Biochemist: The target is a glutaredoxin family protein from an Acidobacteriota bacterium. The site spans a helix, a loop and the beta strand that follows, and the binder is a nanobody.

Target sequence: MVMTITIYSRPGCHLCDEMKAVVTRTLERAGGDVRVEEVDISTDRDLEARYGLEIPVLLVSGRKVAKYRISEQELLRVIDQPQ

Starting nanobody: QVQLVESGGGLVQAGDSLRVSCAGSGFIFEEAILGWFRQAPGKEREFVASIEDEGDINYADSVRGRFTISRDNAESMMYLQMNSLKPEDTAVYYCAALTFRPVSPNRPVYDYYWGQGTQVTVSS

This is the structural model for those sequences.
Amino acid sequence: MVMTITIYSRPGCHLCDEMKAVVTRTLERAGGDVRVEEVDISTDRDLEARYGLEIPVLLVSGRKVAKYRISEQELLRVIDQPQ
Amino acid sequence: QVQLVESGGGLVQAGDSLRVSCAGSGFIFEEAILGWFRQAPGKEREFVASIEDEGDINYADSVRGRFTISRDNAESMMYLQMNSLKPEDTAVYYCAALTFRPVSPNRPVYDYYWGQGTQVTVSS
């Protein structure tokens, strides 16, 4: 089973672009097989209602681990200890 | 099932050349972005080189001019020719693939896959 990372984002969102870059760099350091799903919440009313004031939101295997920002070190710790 | 298998690592002396290879299976090889990473003892894994599906190539500054990445899509092979090797090139070298899955436009999905690595040791 492959770990899945989900990023809830919106087009034109600078913090979202930064979060995606942190995810990319962290995955290259960690070296495990991983699936990444990027979700544009502007196309889904329920997601927009739930996450619209918190984006970007980062989930690891369905568990919310961050909003707005995360450091590479913190994400690496989360990836090494999945639930 | 996706597999990446490295081979060709070994012990060489400074100044020598070595070619490492990566065999890929279980995905559409010609559509993947491929790369080499390495990890020395006690250090973080670092980028070495990448080759995109359309041929764009990138190198880390520390290897530019000494290492050459290439791919053979017909044989599902990627190569790293390492020339003028230095002791600081000593590391486990990992093959990596980034594959893109068909999805809706608002939900792109991509997968990172890694090989198990091949040891390259460069003695002074």
């Amino acid at each position: 089973m492959v770990m899945t990372i989900t990023i809830y984002s919106r087009p034109g969102c600078h913090l979202c672009d930064e979060m995606k870059a942190v995810v990319t760099r962290t995955l290259e350091r960690a070296g495990g097989d991983v699936r990444v799903e990027e979700v544009d919440i502007s196309t889904d009313r329920d997601l927009e209602a739930r996450y619209g004031l918190e984006i970007p939101v980062l989930l690891v295997s369905g568990r919310k681990v961050a909003k707005y920002r995360i450091s590479e070190q913190e994400l690496l710790r989360v990836i090494d200890q999945p639930q | 099932q996706v597999q990446l298998v490295e081979s060709g690592g070994g012990l060489v002396q400074a100044g020598d050349s070595l070619r490492v290879s990566c065999a890929g299976s279980g995905f559409i090889f010609e559509e993947a972005i491929l790369g080499w990473f390495r990890q020395a003892p006690g250090k973080e894994r670092e980028f070495v080189a990448s080759i995109e599906d359309e041929g764009d190539i990138n190198y880390a500054d520390s290897v530019r001019g000494r290492f050459t990445i290439s791919r053979d899509n017909a044989e599902s092979m990627m190569y790293l020719q390492m020339n003028s090797l230095k002791p600081e090139d000593t590391a486990v070298y990992y093959c990596a693939a980034l594959t893109f899955r068909p999805v809706s436009p608002n939900r792109p999905v991509y997968d990172y896959y890694w090989g198990q690595g091949t040891q390259v040791t460069v003695s002074s």

How does the nanobody sit?

Structural biologist: A structure prediction model supplies every structure and outcome here; none is measured. Numbering runs sequentially along each chain, without an antibody scheme. CDR3 pairs with the target's strand: binder Asn106, Pro108, Tyr110 and Tyr112 make backbone hydrogen bonds to target Asp40, Glu38, Val36 and Val34, respectively. Framework Phe37 and Trp114 rest against target Glu28, while framework Glu44 and Arg45 meet target Arg29.

Biochemist: Does Y110F/D111T/Y112W, all in CDR3, give the target a stronger partner than the starting design?

Structural biologist: No, a far weaker one is predicted. Originally, Tyr110 hydrogen-bonds to target Glu38, Asp111 forms a salt bridge with target Arg35, and Tyr112 lies against target Leu27 and Val36. The mutant removes two hydroxyls and a charge, and has no reliable pose to show which matters.

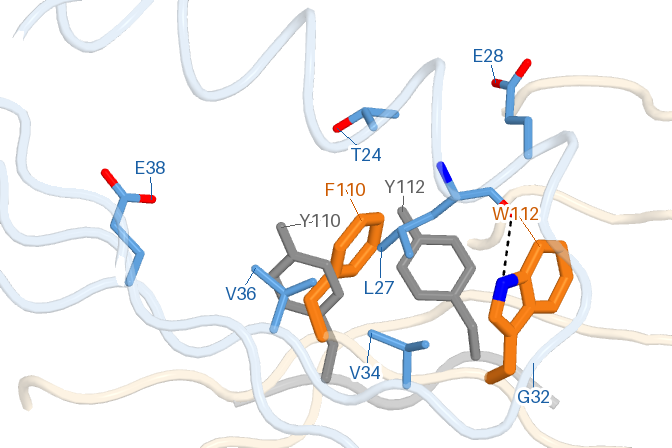
Y112W and Y110F near target Leu27, Val36 and Glu38, with old side chains gray, new ones orange and target residues blue. Dashes in these pictures mark polar contacts in a single prediction; the text follows the consensus of the predictions, so the two can differ.

Biochemist: Say we engineer F100R/Y112F into CDR3. Gain, loss, or no real change?

Structural biologist: A large predicted loss. Phe100 has no lasting target contact, and Phe112 keeps the ring, dropping only the hydroxyl. The model cannot place this mutant confidently, so the cause stays open.

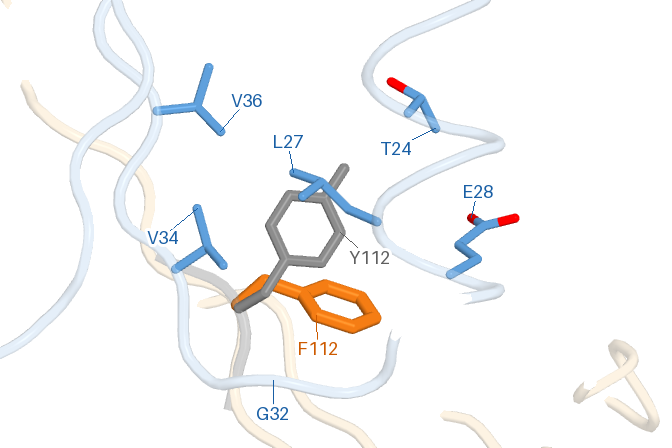
Y112F overlaid on the earlier pose, near target Thr24, Leu27 and Val36.

Biochemist: Would E52T/P108V/Y110T count as affinity maturation?

Structural biologist: Yes, predicted affinity improves, making this the current lead. Val108 and Thr110 keep the backbone bonds but give up side-chain contacts with target Glu38 and Val36. Binder Asn106 shifts from target Thr43 to Asp40, and position 52, in CDR2, makes no steady contact either way. Valine and threonine favor strand geometry, which may help the pairing, though no replacement is isolated.

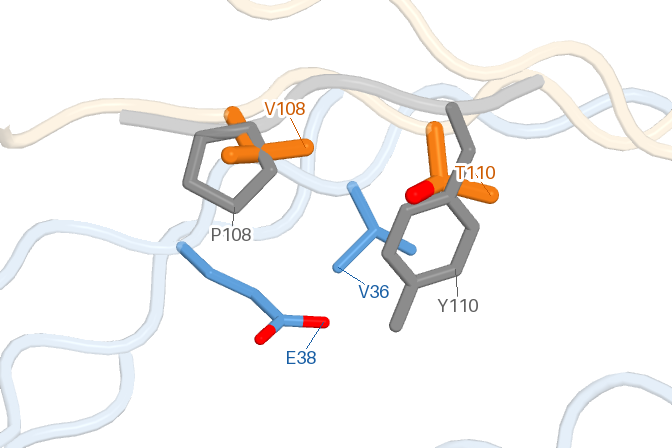
Y110T and P108V beside target Val36 and Glu38.

Biochemist: Is the CDR3 mutant V108L/Y112L/Y113D a stronger binder than the current lead?

Structural biologist: No, it is predicted to be much weaker, with no dependable pose. In the lead, Val108 binds through its backbone and Tyr113 only grazes target Asp33. Losing Tyr112's ring could hurt, as could placing an acid near that aspartate.

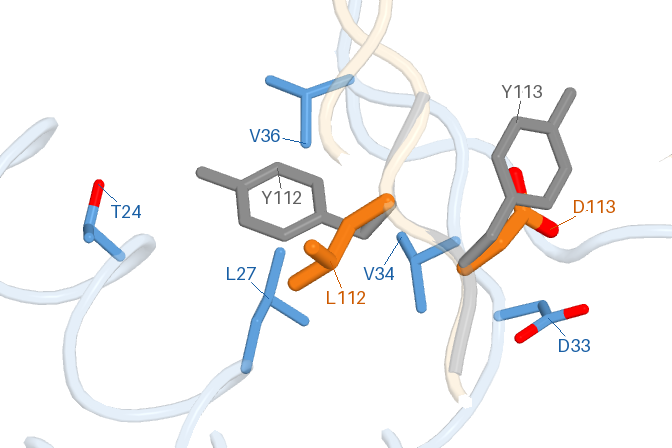
Y112L and Y113D overlaid on the earlier pose, near target Leu27, Asp33 and Val36.

Biochemist: Does V109T/Y112F give the target a stronger partner?

Structural biologist: No, a far weaker one in the model, and its placement is uncertain. Val109 lies against target Arg35 and Glu37, and threonine is similar in shape but more polar. Two poor mutants now share Phe112, hinting that the tyrosine's hydroxyl matters.

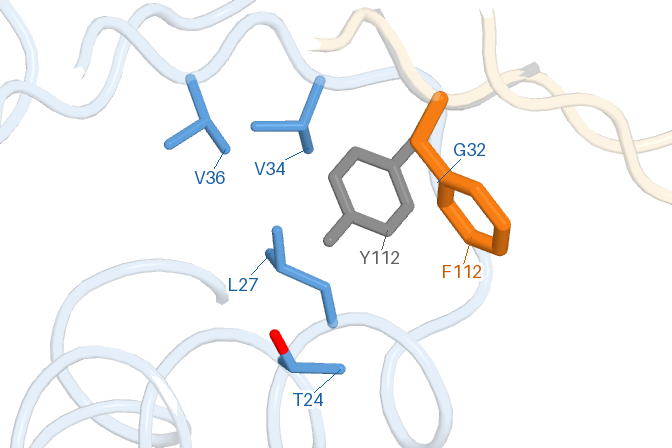
Y112F overlaid on the earlier pose, near target Thr24, Leu27 and Val34.

Biochemist: Suppose we put L98V/T110E/D111N into CDR3. Gain, loss, or no real change?

Structural biologist: A heavy computed loss, without a trustworthy pose. Leu98 has no steady target contact to lose. Glu110 would bring a negative charge near target Glu38, and Asn111 cannot form the salt bridge to target Arg35; either might contribute.

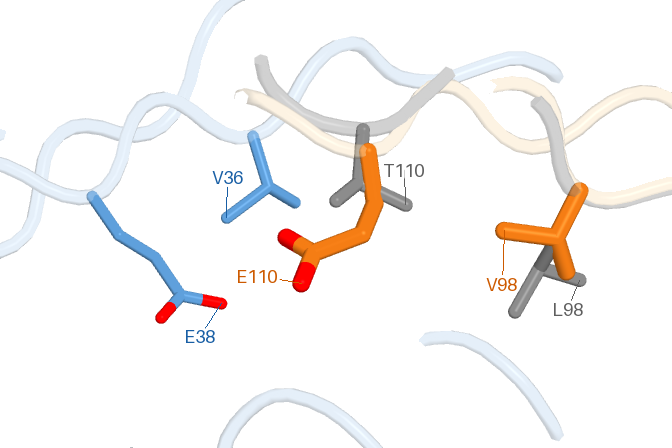
T110E and L98V overlaid on the earlier pose, with target Val36 and Glu38.

Biochemist: Is D56N/Y112H an affinity-maturing change?

Structural biologist: No, predicted affinity erodes sharply. Position 56, in CDR2, engages the target in neither form. His112 keeps the backbone bond to target Val34 and touches Leu27, but loses Val36, suggesting that the smaller, more polar ring covers this hydrophobic patch poorly.

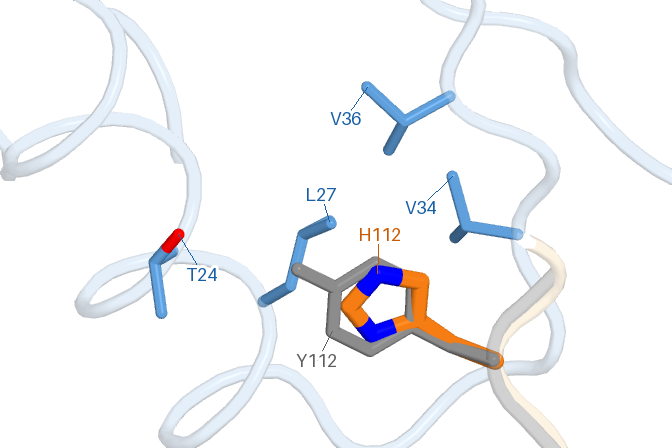
Y112H beside target Leu27, Val34 and Val36.

Biochemist: Is T110I/Y112F stronger than the current lead?

Structural biologist: No, far weaker by prediction, with no convincing pose. Isoleucine is beta-branched like Thr110 and should still allow backbone pairing with target Val36, so my suspicion falls on the missing hydroxyl at 112.

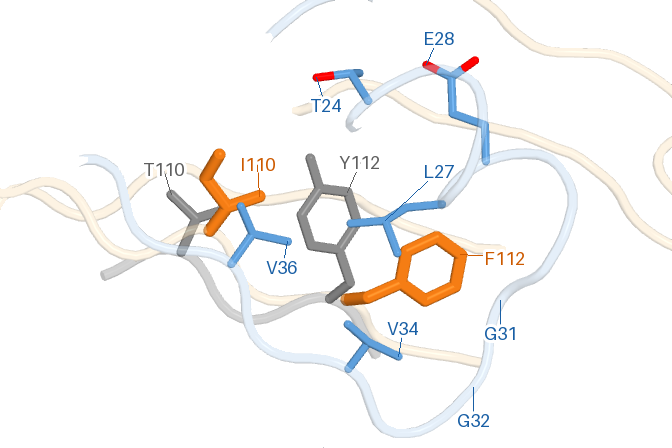
Y112F and T110I near target Thr24, Leu27 and Val36.

Biochemist: Would the target find a stronger partner in V109D/T110V/Y112D?

Structural biologist: No, a much weaker one is expected, and the pose is unresolved. Val110 is a mild change, but Asp109 would sit near target Glu37, and Asp112 would put a charge against target Leu27 and Val36. Both seem poor substitutes for nonpolar packing.

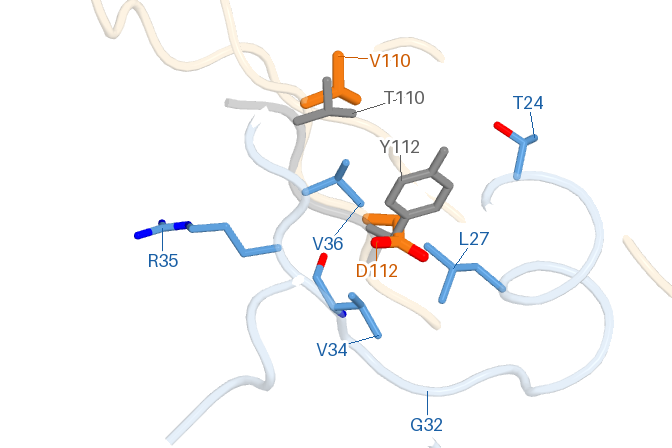
Y112D and T110V overlaid on the earlier pose, near target Leu27, Arg35 and Val36.

Biochemist: Say we engineer E30S/I33N into CDR1. Gain, loss, or no real change?

Structural biologist: A predicted gain, and this becomes the current lead. Neither position touches the target steadily, before or after. Framework Arg45 picks up packing against target Gly31, but the contacts don't really explain the improvement.

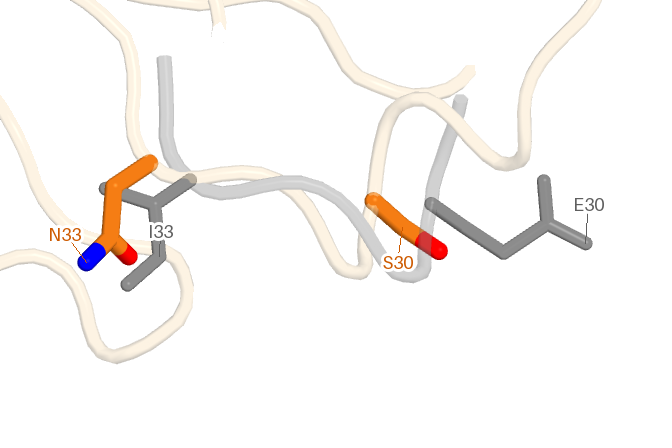
E30S and I33N, with no target residue close enough to draw.

Biochemist: Would F100R/P102R, in CDR3, mature affinity?

Structural biologist: Yes, computed affinity rises, and both replacements carry into the current lead. Where Phe100 made no steady contact, Arg100 forms a salt bridge with target Glu38; position 102 stays unengaged. The bridge is the likely reason, which also suggests that Phe112 was the trouble in F100R/Y112F.

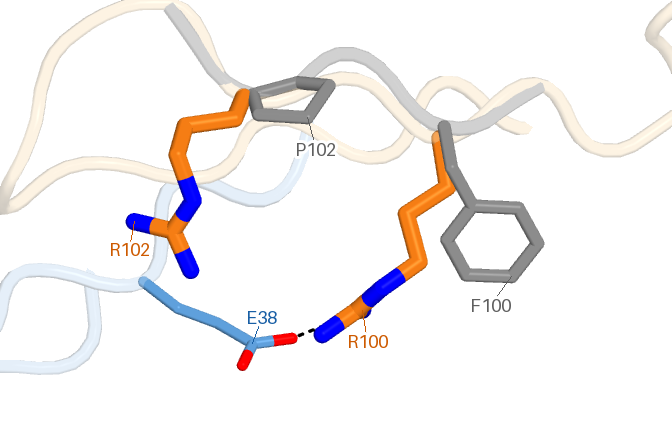
F100R and P102R with target Glu38.

Biochemist: Is T110V/Y113K a stronger binder than that?

Structural biologist: No, it is predicted to be about equivalent, so the lead stands. Val110 keeps the backbone bond to target Val36, and Lys113 settles against target Asp33. Binder Arg45 gains a hydrogen bond to target Gly31, while Asp111 loses packing on target Arg35. Threonine's hydroxyl appears dispensable at 110.

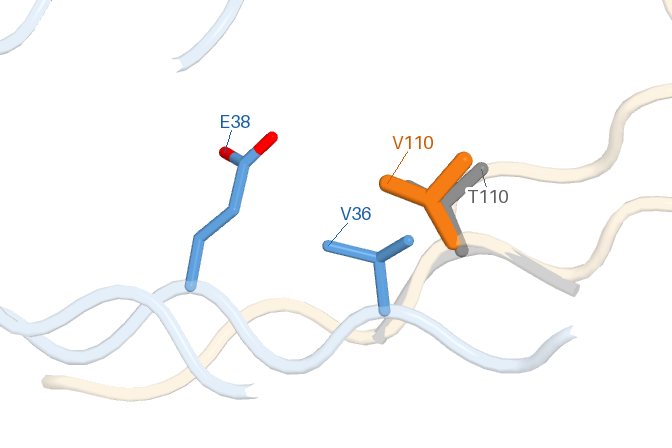
T110V beside target Val36 and Glu38.

Biochemist: Does R100Y/D111I give the target a stronger partner?

Structural biologist: No, the model gives a weaker one. Tyr100 loses the salt bridge to target Glu38, and Ile111 touches target Arg35 without pairing with its charge. Binder Arg101 no longer sits close to that arginine, but any relief from repulsion apparently doesn't offset two lost bridges.

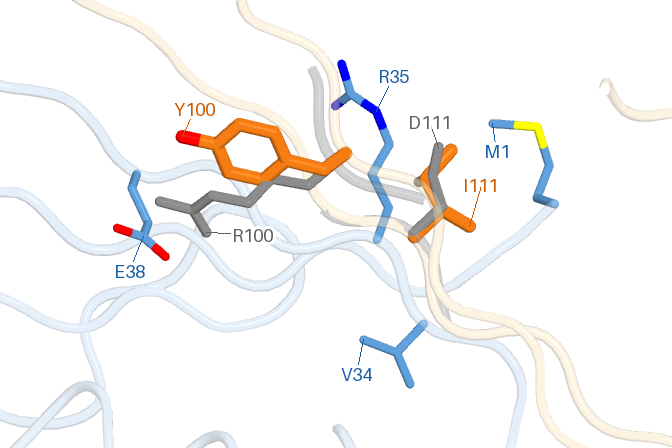
D111I and R100Y with target Arg35 and Glu38.

Biochemist: And with V108K/T110W: gain, loss, or no real change?

Structural biologist: A predicted loss. Both backbone bonds survive, Trp110 adds packing on target Val36 and Glu38, and binder Val109 picks up target Glu37. However, Arg100 loses its bridge to target Glu38, and Lys108 supplies no substitute. The larger side chains may crowd the arginine out.

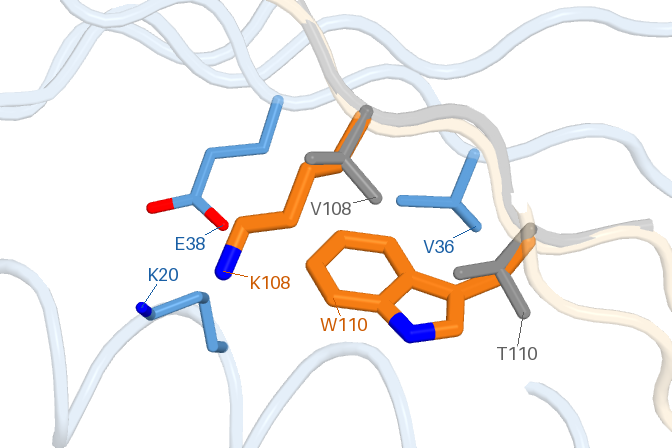
T110W and V108K near target Lys20, Val36 and Glu38.

Biochemist: Would N106S/Y112L be considered affinity-maturing?

Structural biologist: No, modelled affinity falls steeply. Ser106 keeps only the backbone pairing with target Asp40, losing asparagine's extra hydrogen bond and packing. In the current lead, Tyr112 also hydrogen-bonds to target Thr24. Leu112 loses that bond along with target Leu27 and Val36, holding on only at Val34.

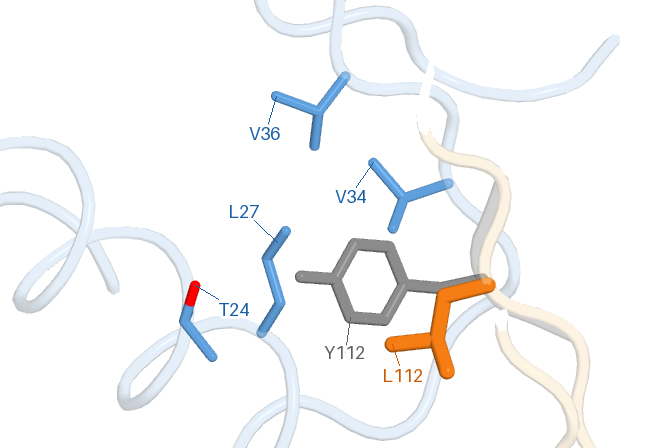
Y112L with target Thr24, Leu27, Val34 and Val36.

Biochemist: Is R100E/V108R/T110E stronger than the current lead?

Structural biologist: No, it is predicted to be far weaker, and it docks differently. Glu100 and Glu110 pair with target Lys67 and Lys64, with Glu110 also close to target Glu54, while Arg108 finds no steady partner. Two acids facing target Glu38 probably disfavor the original site.

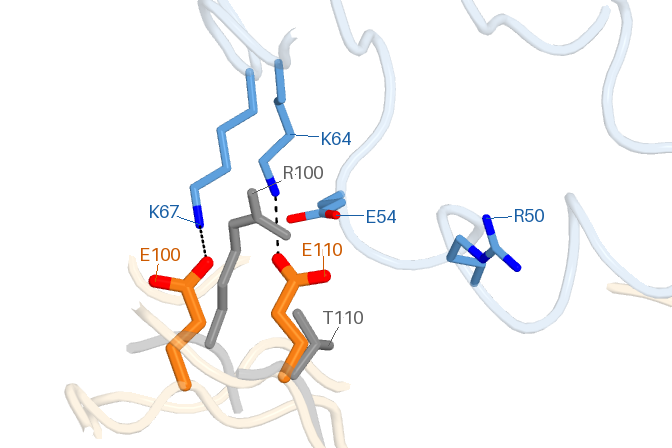
T110E and R100E near target Glu54, Lys64 and Lys67, with the old binder overlaid on the new pose.

Biochemist: Does T110S/D111N give the target a stronger partner?

Structural biologist: No, a roughly equivalent one in the prediction, so the lead stays. Ser110 preserves the backbone bond to target Val36. Asn111 gives up the salt bridge and merely brushes target Val34 and Arg35, while binder Arg101 is no longer near that like charge. That bridge therefore seems expendable, pointing to Arg100 as the costlier loss in R100Y/D111I.

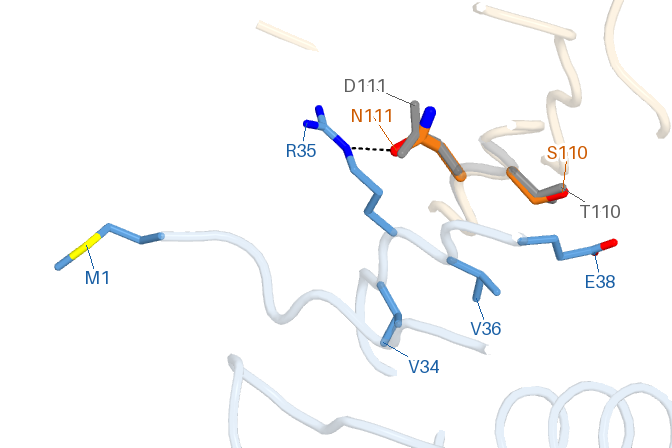
T110S and D111N near target Arg35, Val36 and Glu38.

Biochemist: Say we introduce Y112L/Y113M. Gain, loss, or no real change?

Structural biologist: A large computed loss. Met113 skims target Asp33, just as tyrosine does. Leu112 retains target Leu27 and the backbone bond to Val34, but loses Thr24 and Val36, which is the likelier cause.

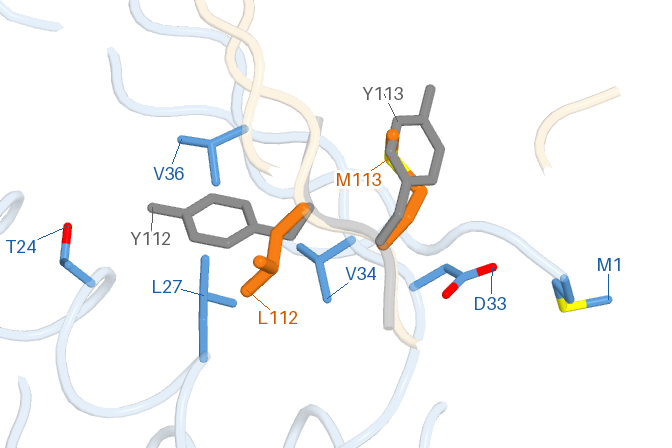
Y112L and Y113M near target Thr24, Leu27, Asp33 and Val36.

Biochemist: Would N106S/Y112I/Y113R mature affinity?

Structural biologist: No, predicted affinity drops greatly. Ser106 again keeps only its backbone bond to target Asp40, and Arg113 makes no steady contact. Ile112 touches target Leu27 and pairs with Val34 but misses Thr24 and Val36, so hydrophobicity alone seems insufficient here.

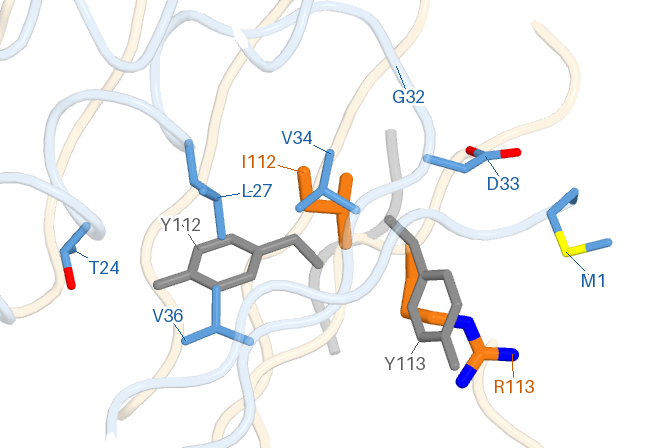
Y112I and Y113R near target Thr24, Leu27, Asp33 and Val36.

Biochemist: Which design is best overall?

Structural biologist: The one carrying E30S/I33N/E52T/F100R/P102R/P108V/Y110T. It is predicted to bind far better than the start, with a confidently modelled interface.

Final nanobody: QVQLVESGGGLVQAGDSLRVSCAGSGFIFSEANLGWFRQAPGKEREFVASITDEGDINYADSVRGRFTISRDNAESMMYLQMNSLKPEDTAVYYCAALTRRRVSPNRVVTDYYWGQGTQVTVSS

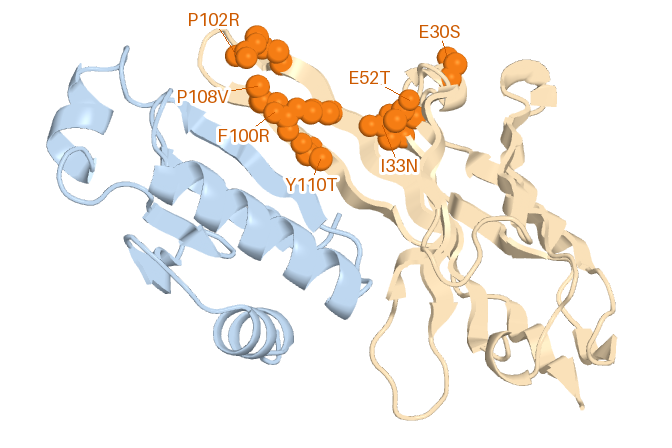
The final complex, with the target pale blue, the binder pale orange and side chains that differ from the start as orange spheres.

Biochemist: So what does this target want from a binder?

Structural biologist: The predictions favor a CDR3 that pairs with the target's strand through the backbones of binder positions 106, 108, 110 and 112. Above all, they favor tyrosine at 112, its ring on target Leu27 and Val36 and its hydroxyl within reach of Thr24. Every mutant replacing it fares far worse, though each carries other replacements too.

They also favor arginine at 100 for target Glu38, valine at 108, and a small uncharged residue at 110, such as threonine, valine or serine. Positions 111 and 113 look more forgiving. The best design keeps Asn106 on target Asp40, Arg107 bridging target Glu37, Val109 on target Arg35, and the framework contacts of Phe37, Glu44, Arg45 and Trp114 around the target's helix and loop. Avoid acids facing target Glu38, bulk that may displace Arg100, and any substitute for Tyr112.